# Editing an antibody Fv against Shewanella FliT

The target is FliT, the flagella biosynthesis chaperone for FliD, from Shewanella.

Target sequence (residues unprefixed): MVEVGVNEYINLLDDINSKALLVLDKINSVSAEDELSSSLVQELHELIEKRATLLQALVSDDDFTDREALEHQLILSQRLTVKSKKVLSHRLSLLHSNTAAKRQIKAYQAIESNR

Starting Fv (heavy chain H:, light chain L:, each numbered sequentially): VH: QVQLPESGPRLVKPSETLSLTCSVSGEPSKNSVSAFTWIRQHPGKGLEWIGNIYESGNTDYSPSLKTRLTISIDTSKNQFYLRLNSATAADTAVYYCARIQRDITMVTDEVILTVVWGQGTTVTVSS VL: DIVMTQSPLSLPVTPGEPASISCRSSQSLEDLWYDDEVDWYLQKPGQSPQLLIYLVILRFSGVPDRFSGSGSGTYFTLKISRVEAEDVGVYYCMQSEEETSTFGQGTKVEIK

A model of the two together, with the target as the first chain:
């Protein structure tokens, strides 16, 4: 069994957090009709899934005792939820007048249901 | 379930220290972290934030009270405390404590927020 | 220090109709990670405050879906889609930016 230490989990989480914020910013900067928007939503979904796995592994590690780091990660989890919901709400309001955007609405809804 | 009783003297003389204790019950967990807050409400007025303390011992204080204010925590007793020095009649209020807890379960990535309030205790500062 | 200004300060309502309360901050509530930290509380007569909405849009557990929050920057809104008699009380917004928290003055909601 390959062992991953607490510091490695924290570094991986920091990297994912940065990537997720960049993807969210990019989603806000492209047209809802752009095929890049669908690709970015899928990337965000994958980052959120990977983040959840790493956070659970970190919390389960008996060597992880840093309460400030835990608080920081849980607050970031809530912030990512809020940012994702704001993006979804905004893009759904723009997409409802456009039939070609229905694929993108389903992609956004799949991310929310998996949370 | 969890209760946050506030306790301390209900009558405080001017210039003395206002001291309150908030008792926290409930089970600590490696999956959860808490922050603790004090607020107050003057007679007939709105809510005023006093300050926060975290499990680390770090504090955030209202700027208007900061020079007189100490908030502390004793995790071994499950208590956190409010001290407000040099009390005046303007400190007469109902004081509330609260615990704000964030949890993550082992089977989901969702963070659950729990907020538990005390019932409030009236402190009067009078000669 | 950030000042939170609520409007209106008094809001008489008719059950079944929508209601809206606004909260304006004296400066923008944005930063890199912790932007828009605005909460909404209800204090019913004789009770401790109760959380309704946190982080601008997140509904606290057990709060009915007729309550919703929105806003960004300097302007935030709590909406009640259909007011019920149990919704009376004083509503407060609160910001938690940069290590301080500030309540608005409160909005008293009561039945006409």
């Amino acid at each position: 069994m390959v062992e991953v230490g607490v510091n490695e989990y924290i570094n991986l989480l920091d990297d994912i957090n940065s990537k997720a914020l960049l993807v969210l910013d990019k989603i806000n900067s492209v047209s809802a009709e752009d095929e890049l928007s669908s690709s970015l939503v899928q990337e965000l979904h994958e980052l959120i899934e990977k983040r959840a796995t790493l956070l659970q592994a970190l919390v389960s590690d008996d060597d992880f005792t840093d309460r400030e780091a835990l608080e920081h990660q849980l607050i970031l989890s809530q912030r990512l939820t809020v940012k994702s919901k704001k993006v979804l709400s905004h893009r759904l309001s723009l997409l409802h007048s456009n039939t070609a955007a229905k694929r993108q609405i389903k992609a956004y809804q799949a991310i929310e249901s998996n949370r | 379930q969890v209760q946050l009783p506030e306790s301390g003297p209900r009558l405080v003389k001017p210039s003395e220290t206002l001291s309150l204790t908030c008792s926290v019950s409930g089970e600590p967990s490696k999956n959860s972290v808490s922050a603790f807050t004090w607020i107050r409400q003057h007679p007939g007025k709105g809510l005023e934030w006093i300050g926060n303390i975290y499990e680390s011992g770090n504090t955030d204080y209202s700027p208007s009270l900061k020079t007189r204010l100490t908030i502390s925590i004793d995790t071994s007793k499950n208590q956190f405390y409010l001290r407000l020095n040099s009390a005046t009649a303007a400190d007469t209020a109902v004081y509330y404590c609260a615990r704000i807890q964030r949890d993550i379960t082992m089977v989901t990535d969702e963070v659950i927020l729990t907020v538990v309030w005390g019932q409030g205790t009236t402190v009067t500062v009078s000669s | 220090d950030i000042v939170m200004t609520q409007s209106p300060l008094s809001l008489p309502v008719t059950p079944g109709e929508p209601a809206s309360i606004s909260c304006r901050s004296s400066q923008s509530l944005e930063d890199l990670w912790y932007d828009d930290e605005v909460d909404w509380y209800l204090q019913k007569p004789g009770q401790s405050p109760q959380l309704l909405i946190y982080l601008v849009i997140l509904r606290f557990s057990g709060v009915p879906d007729r309550f919703s929050g929105s806003g960004s920057g300097t302007y935030f809104t709590l909406k009640i889609s259909r007011v019920e008699a149990e919704d009376v009380g004083v509503y407060y917004c609160m910001q938690s930016e940069e290590e301080t928290s500030t309540f608005g003055q409160g909005t008293k909601v009561e039945i006409k």

All structures and binding outcomes here are computed predictions, untested by experiment.

## The CDR loops against the FliT helices

Trial 1. Could H:K30R/H:T108G/L:W33Y boost the binder's predicted affinity?

Prediction: No, binding likely stays level. H:R30 keeps the salt bridge to D62 and trades a hydrogen bond to the S60 backbone for contact with V59 and S60. The smaller L:Y33 retains L21 but loses N17 and L76, while H:G108 only grazes the target. The starting design remains the incumbent.

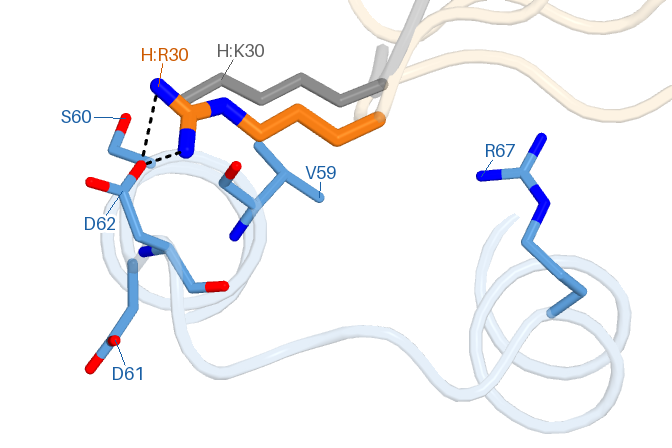
H:K30R near V59, S60 and D62, with the old side chain gray, the new one orange and target residues blue. The close-ups each come from a single predicted structure, whose polar contacts are dashed; the discussion ignores those that don't recur across predictions.

Trial 2. How would you describe the impact of H:N58R/H:T108G on binding?

Prediction: Positive, most likely. Where H:N58 hydrogen-bonds to E68, the longer, positively charged arginine forms salt bridges with E68 and E71. H:G108 adds a backbone hydrogen bond to Q56, which the threonine only brushes. Either edit could account for the gain, and both enter the incumbent.

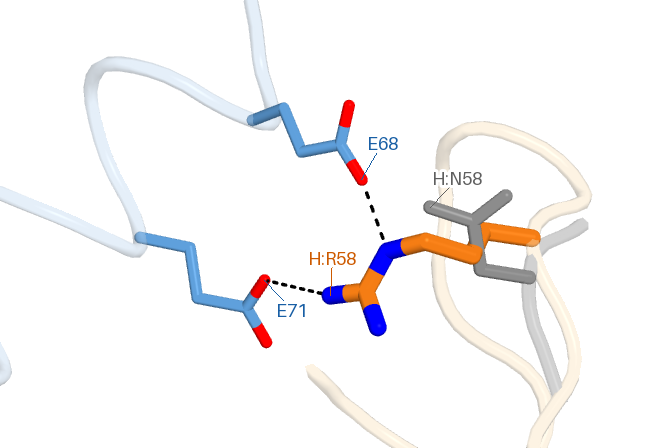
H:N58R beside the target's E68 and E71.

Trial 3. Is H:R102H/L:Y34T/L:D35Y likely to make the binder stickier?

Prediction: No, likely far less sticky. L:Y35 rests against K83 but lacks the aspartate's salt bridges to K83 and K86 and its backbone hydrogen bond to R79. L:T34 loses touch with R79, whereas H:H102 still meets L74, I75 and Q78. Other contacts with R67, E71 and Q56 also disappear, suggesting a wider disturbance. The edits are dropped.

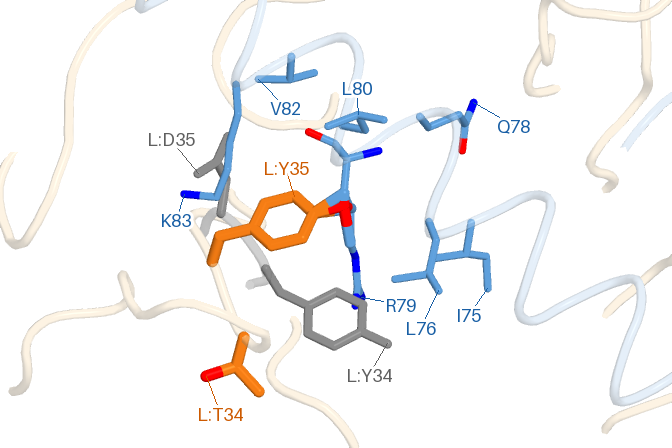
L:Y34T/L:D35Y near the target's R79, V82 and K83.

Trial 4. Could H:Y54H raise the predicted affinity?

Prediction: Yes, it likely boosts binding. The tyrosine simply lies against E71; histidine keeps that contact and adds a hydrogen bond. Nearby, H:S56 gains a hydrogen bond to E68. The smaller ring probably places a donor more conveniently for this acidic patch. H:Y54H joins the incumbent.

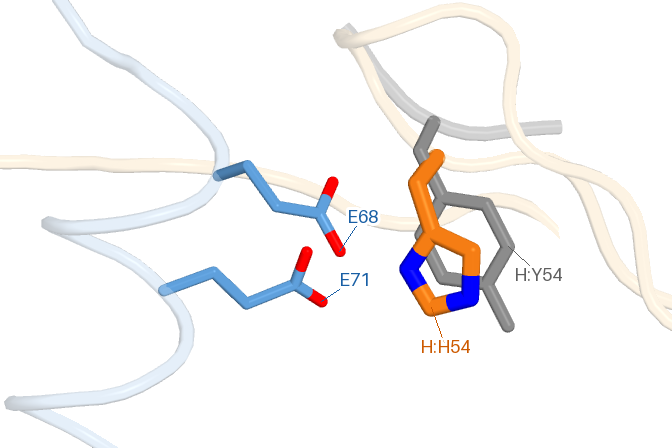
H:Y54H with the target's E68 and E71.

Trial 5. What impact would H:V33S/H:R102G have on binding?

Prediction: Negative, most likely. H:S33 keeps E71 but loses the valine's contact with L70. Glycine removes the CDR-H3 arginine that lies along L74 and I75 and hydrogen-bonds to Q78, and H:K30 loses its bond to S60. Reduced coverage of the hydrophobic surface is a plausible cause, though neither edit is isolated. The incumbent stands.

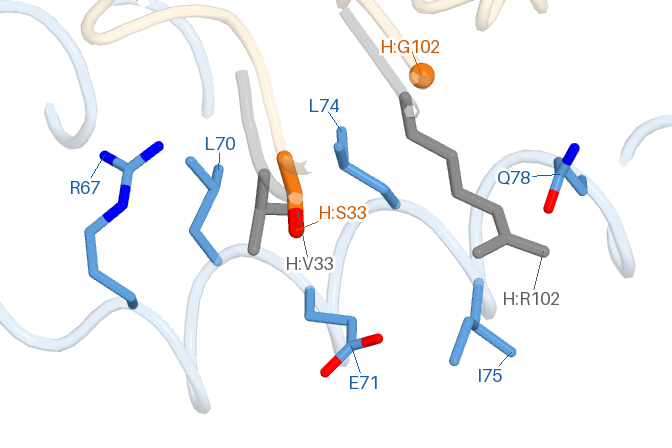
H:V33S/H:R102G opposite L70, E71, L74, I75 and Q78.

Trial 6. Is H:A35I likely to make the binder stickier toward FliT?

Prediction: No, likely unchanged. Alanine scarcely reaches E71, while isoleucine sits against it. Extra hydrocarbon offers a carboxylate neither charge nor a hydrogen bond, which may explain the lack of benefit. H:A35 stays.

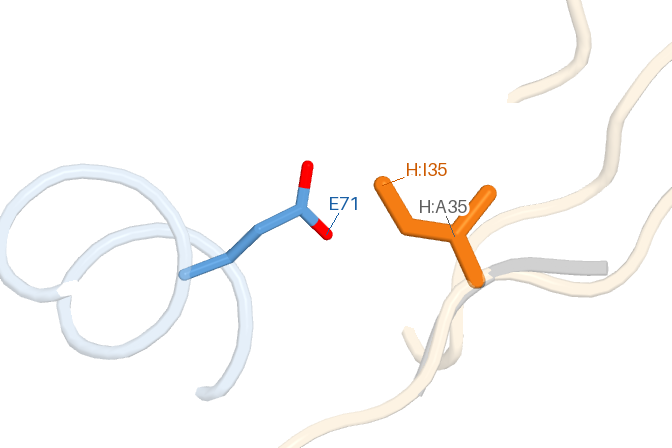
H:A35I next to the target's E71.

## The light-chain loops and CDR-H3

Trial 7. Could H:S56N/L:L58M boost the modelled affinity?

Prediction: No, binding likely stays level. Asparagine preserves the serine's hydrogen bond to E68, with less packing, and methionine covers V82 and K85 as leucine does. Both replacements seem to do much the same job as the originals, and neither is kept.

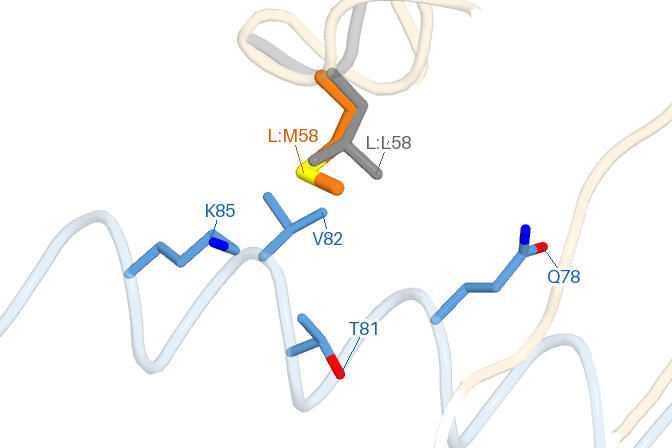
L:L58M near the target's V82 and K85.

Trial 8. How would you describe the effect of H:M106E/L:Y34N/L:D35V on binding?

Prediction: Positive, most likely. L:Y34 only skims H72 and R79, but asparagine hydrogen-bonds to R79 and makes a backbone hydrogen bond with K83. L:V35 leans on R79 and K83, replacing the aspartate's polar bonds. L:D31 gains a backbone hydrogen bond to K83 and L:L32 reaches L21, so CDR-L1 may be better seated overall. H:E106, like the methionine, hardly meets Q56, though its contribution cannot be excluded. All three edits are carried forward.

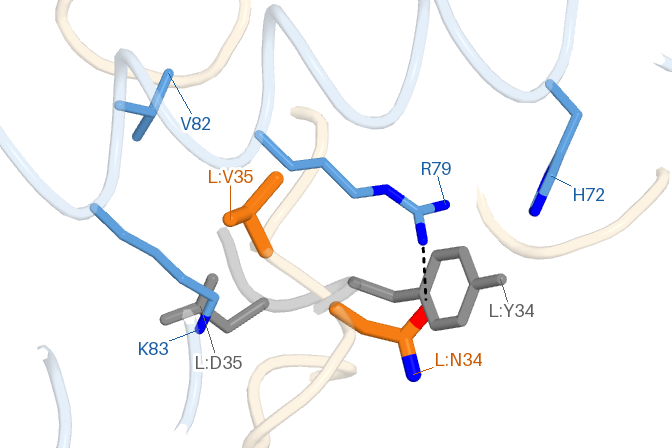
L:Y34N/L:D35V with the target's H72, R79 and K83.

Trial 9. Is H:I104L/L:L58E likely to give a stickier binder?

Prediction: No, likely unchanged. H:L104 keeps L55 and L74 while also reaching Q56 and V59, and L:E58 adds a salt bridge to K85. However, the H:R58 bridge to E71 goes, as do the contacts of L:D31 with K83 and L:L32 with L21. Gains and losses may cancel, and the incumbent remains.

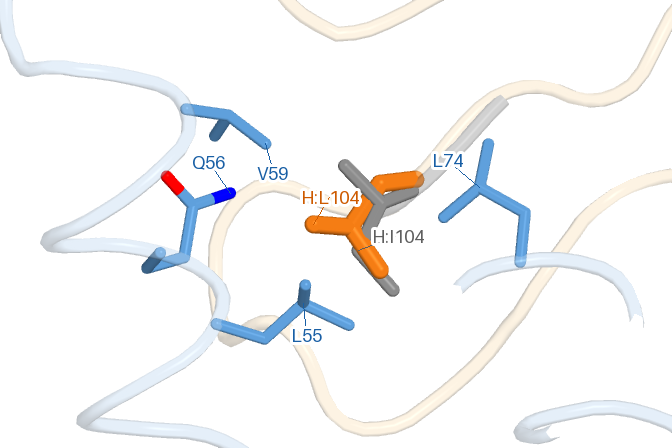
H:I104L among the target's L55, Q56, V59 and L74.

Trial 10. Could L:W33Y alone improve the predicted affinity?

Prediction: No, binding likely stays level. Tyrosine touches S18 and L21 as tryptophan does, although the backbone hydrogen bond to R79 is lost. Either aromatic ring appears adequate here, and the incumbent keeps tryptophan.

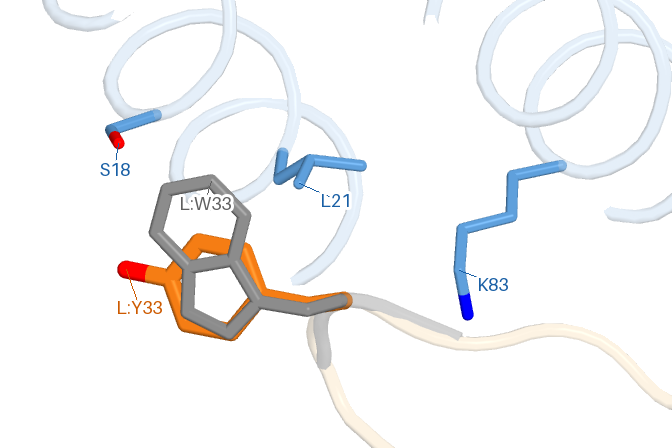
L:W33Y beside the target's S18 and L21.

Trial 11. How would H:D109V affect binding?

Prediction: Strongly negative, most likely. The aspartate only brushes A52, whereas valine contacts R115 at the target's C terminus. Meanwhile H:S29 loses its backbone hydrogen bond to R67, and H:K30 lets go of S60 and D62. The aspartate may help maintain the loop's shape or the binder's placement despite making little contact. It is retained.

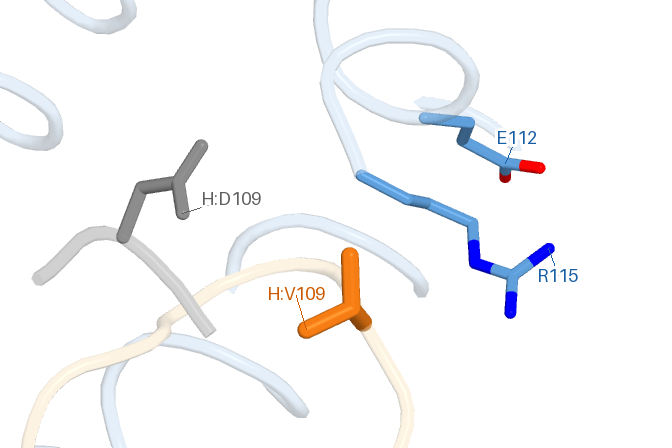
H:D109V near E112 and R115, with the old binder laid onto the new pose.

## CDR-H1, CDR-L1 and the loops between them

Trial 12. Is H:K30R/L:W33Y likely to make the Fv stickier?

Prediction: No, likely unchanged. H:R30 preserves the lysine's bonds to S60 and D62 but loses V59. L:Y33 holds L21 while giving up S18 and R79. Keeping the positive charge and an aromatic ring seems sufficient, and the incumbent stays as it is.

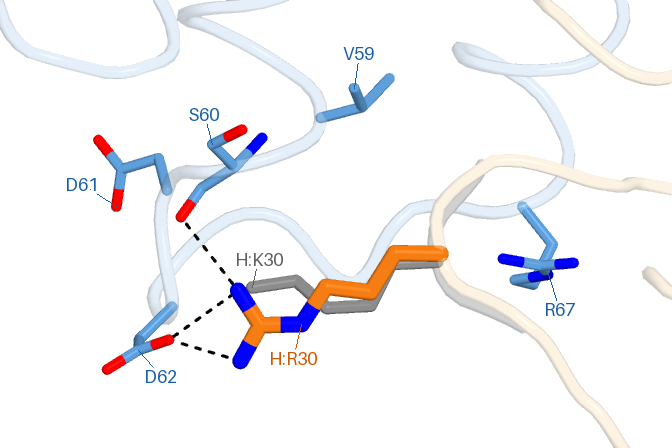
H:K30R with the target's V59, S60 and D62.

Trial 13. Could H:K30R/H:N31S/H:D109V boost the computed affinity?

Prediction: No, it likely reduces binding. H:R30 keeps the D62 bridge, with hydrogen bonds now to V59 and R67 instead of S60, and H:S31 settles more firmly against V59. Elsewhere, L:V35 gains V82, but L:L32 loses L21 and L:W33 its bond to R79. Trial 11 makes H:D109V the suspect, yet here valine merely grazes A52, so its own contacts do not explain the decline. None of the edits is kept.

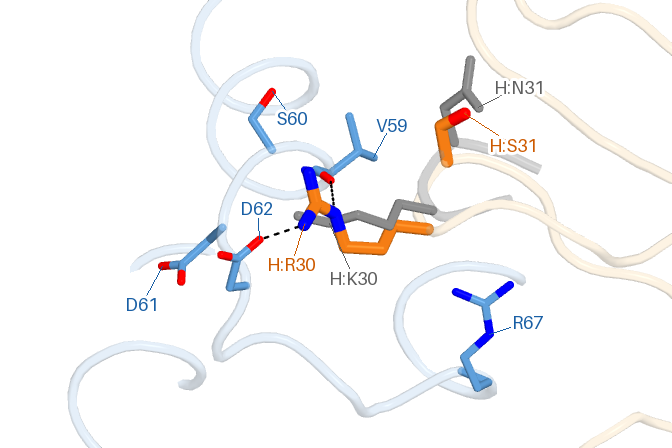
H:K30R/H:N31S near V59, S60, D62 and R67.

Trial 14. How would you describe the impact of L:E37V on binding?

Prediction: Negligible, most likely. Valine gives up the salt bridge to R79, but L:D31 forms one instead. L:W33 shifts from S18 toward R79 and L80, and the backbone bonds of L:D31 and L:L32 to K83 lapse. The loop's other acidic residue may compensate for the missing glutamate. The incumbent keeps L:E37.

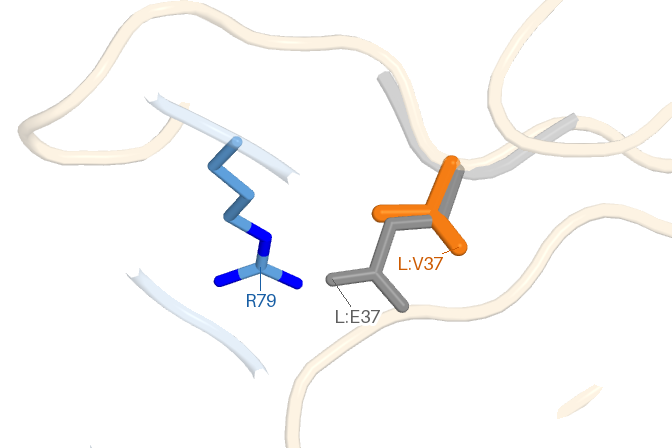
L:E37V beside the target's R79.

Trial 15. Is H:H54R/H:G108F likely to make the binder stickier?

Prediction: No, likely less sticky. H:R54 replaces the histidine's hydrogen bond to E71 with a salt bridge, but H:R58 loses its own bridge there, so the arginines may compete. H:F108 adds bulk yet only skims A52, where glycine also brushes L55 and Q56. CDR-L1 shifts too, gaining contacts with R79 and L80 and losing others with K83 and L21. Either edit could be responsible, and both are dropped.

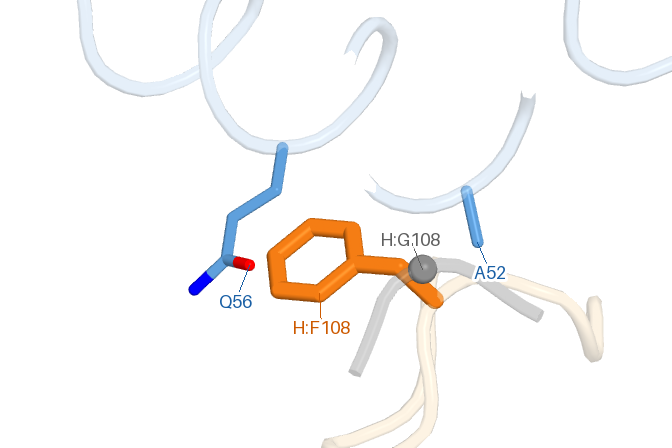
H:G108F near the target's A52 and Q56.

## The whole interface

The best design is the incumbent from trial 8, carrying H:Y54H/H:N58R/H:M106E/H:T108G/L:Y34N/L:D35V. It is predicted to bind far better than the start, with a confidently modelled interface.

Final sequence: VH: QVQLPESGPRLVKPSETLSLTCSVSGEPSKNSVSAFTWIRQHPGKGLEWIGNIHESGRTDYSPSLKTRLTISIDTSKNQFYLRLNSATAADTAVYYCARIQRDITEVGDEVILTVVWGQGTTVTVSS VL: DIVMTQSPLSLPVTPGEPASISCRSSQSLEDLWNVDEVDWYLQKPGQSPQLLIYLVILRFSGVPDRFSGSGSGTYFTLKISRVEAEDVGVYYCMQSEEETSTFGQGTKVEIK

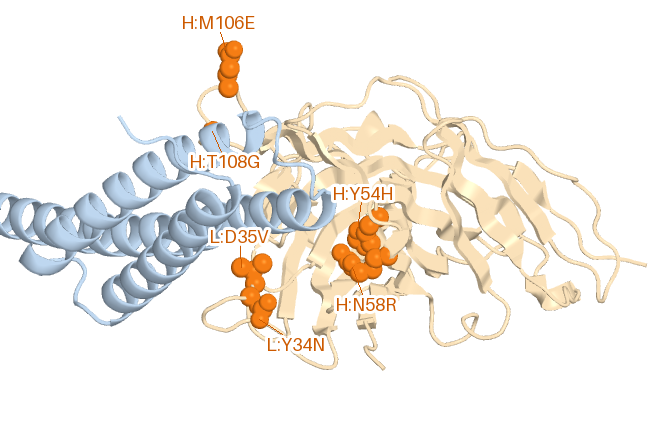
The final complex, with FliT pale blue, the binder pale orange and side chains that differ from the start as orange spheres.

The predictions favor a hydrogen-bonding histidine at H:54 and an arginine at H:58 facing E68 and E71, with lysine or arginine at H:30 for D62. Around L55, L70, L74 and I75, they favor keeping the hydrocarbon surfaces of H:V33, H:R102, H:I104 and H:V111. On the light chain, the preferred pattern is an aromatic at L:33 against L21, polar L:N34 with compact L:V35 at R79 and K83, and CDR-L2 side chains covering V82 and K85.

The models argue against valine at H:109, shrinking H:33 and H:102 together, and the combinations H:R102H/L:Y34T/L:D35Y and H:H54R/H:G108F. A new local contact is not enough to expect tighter binding, especially when contacts elsewhere are lost with it.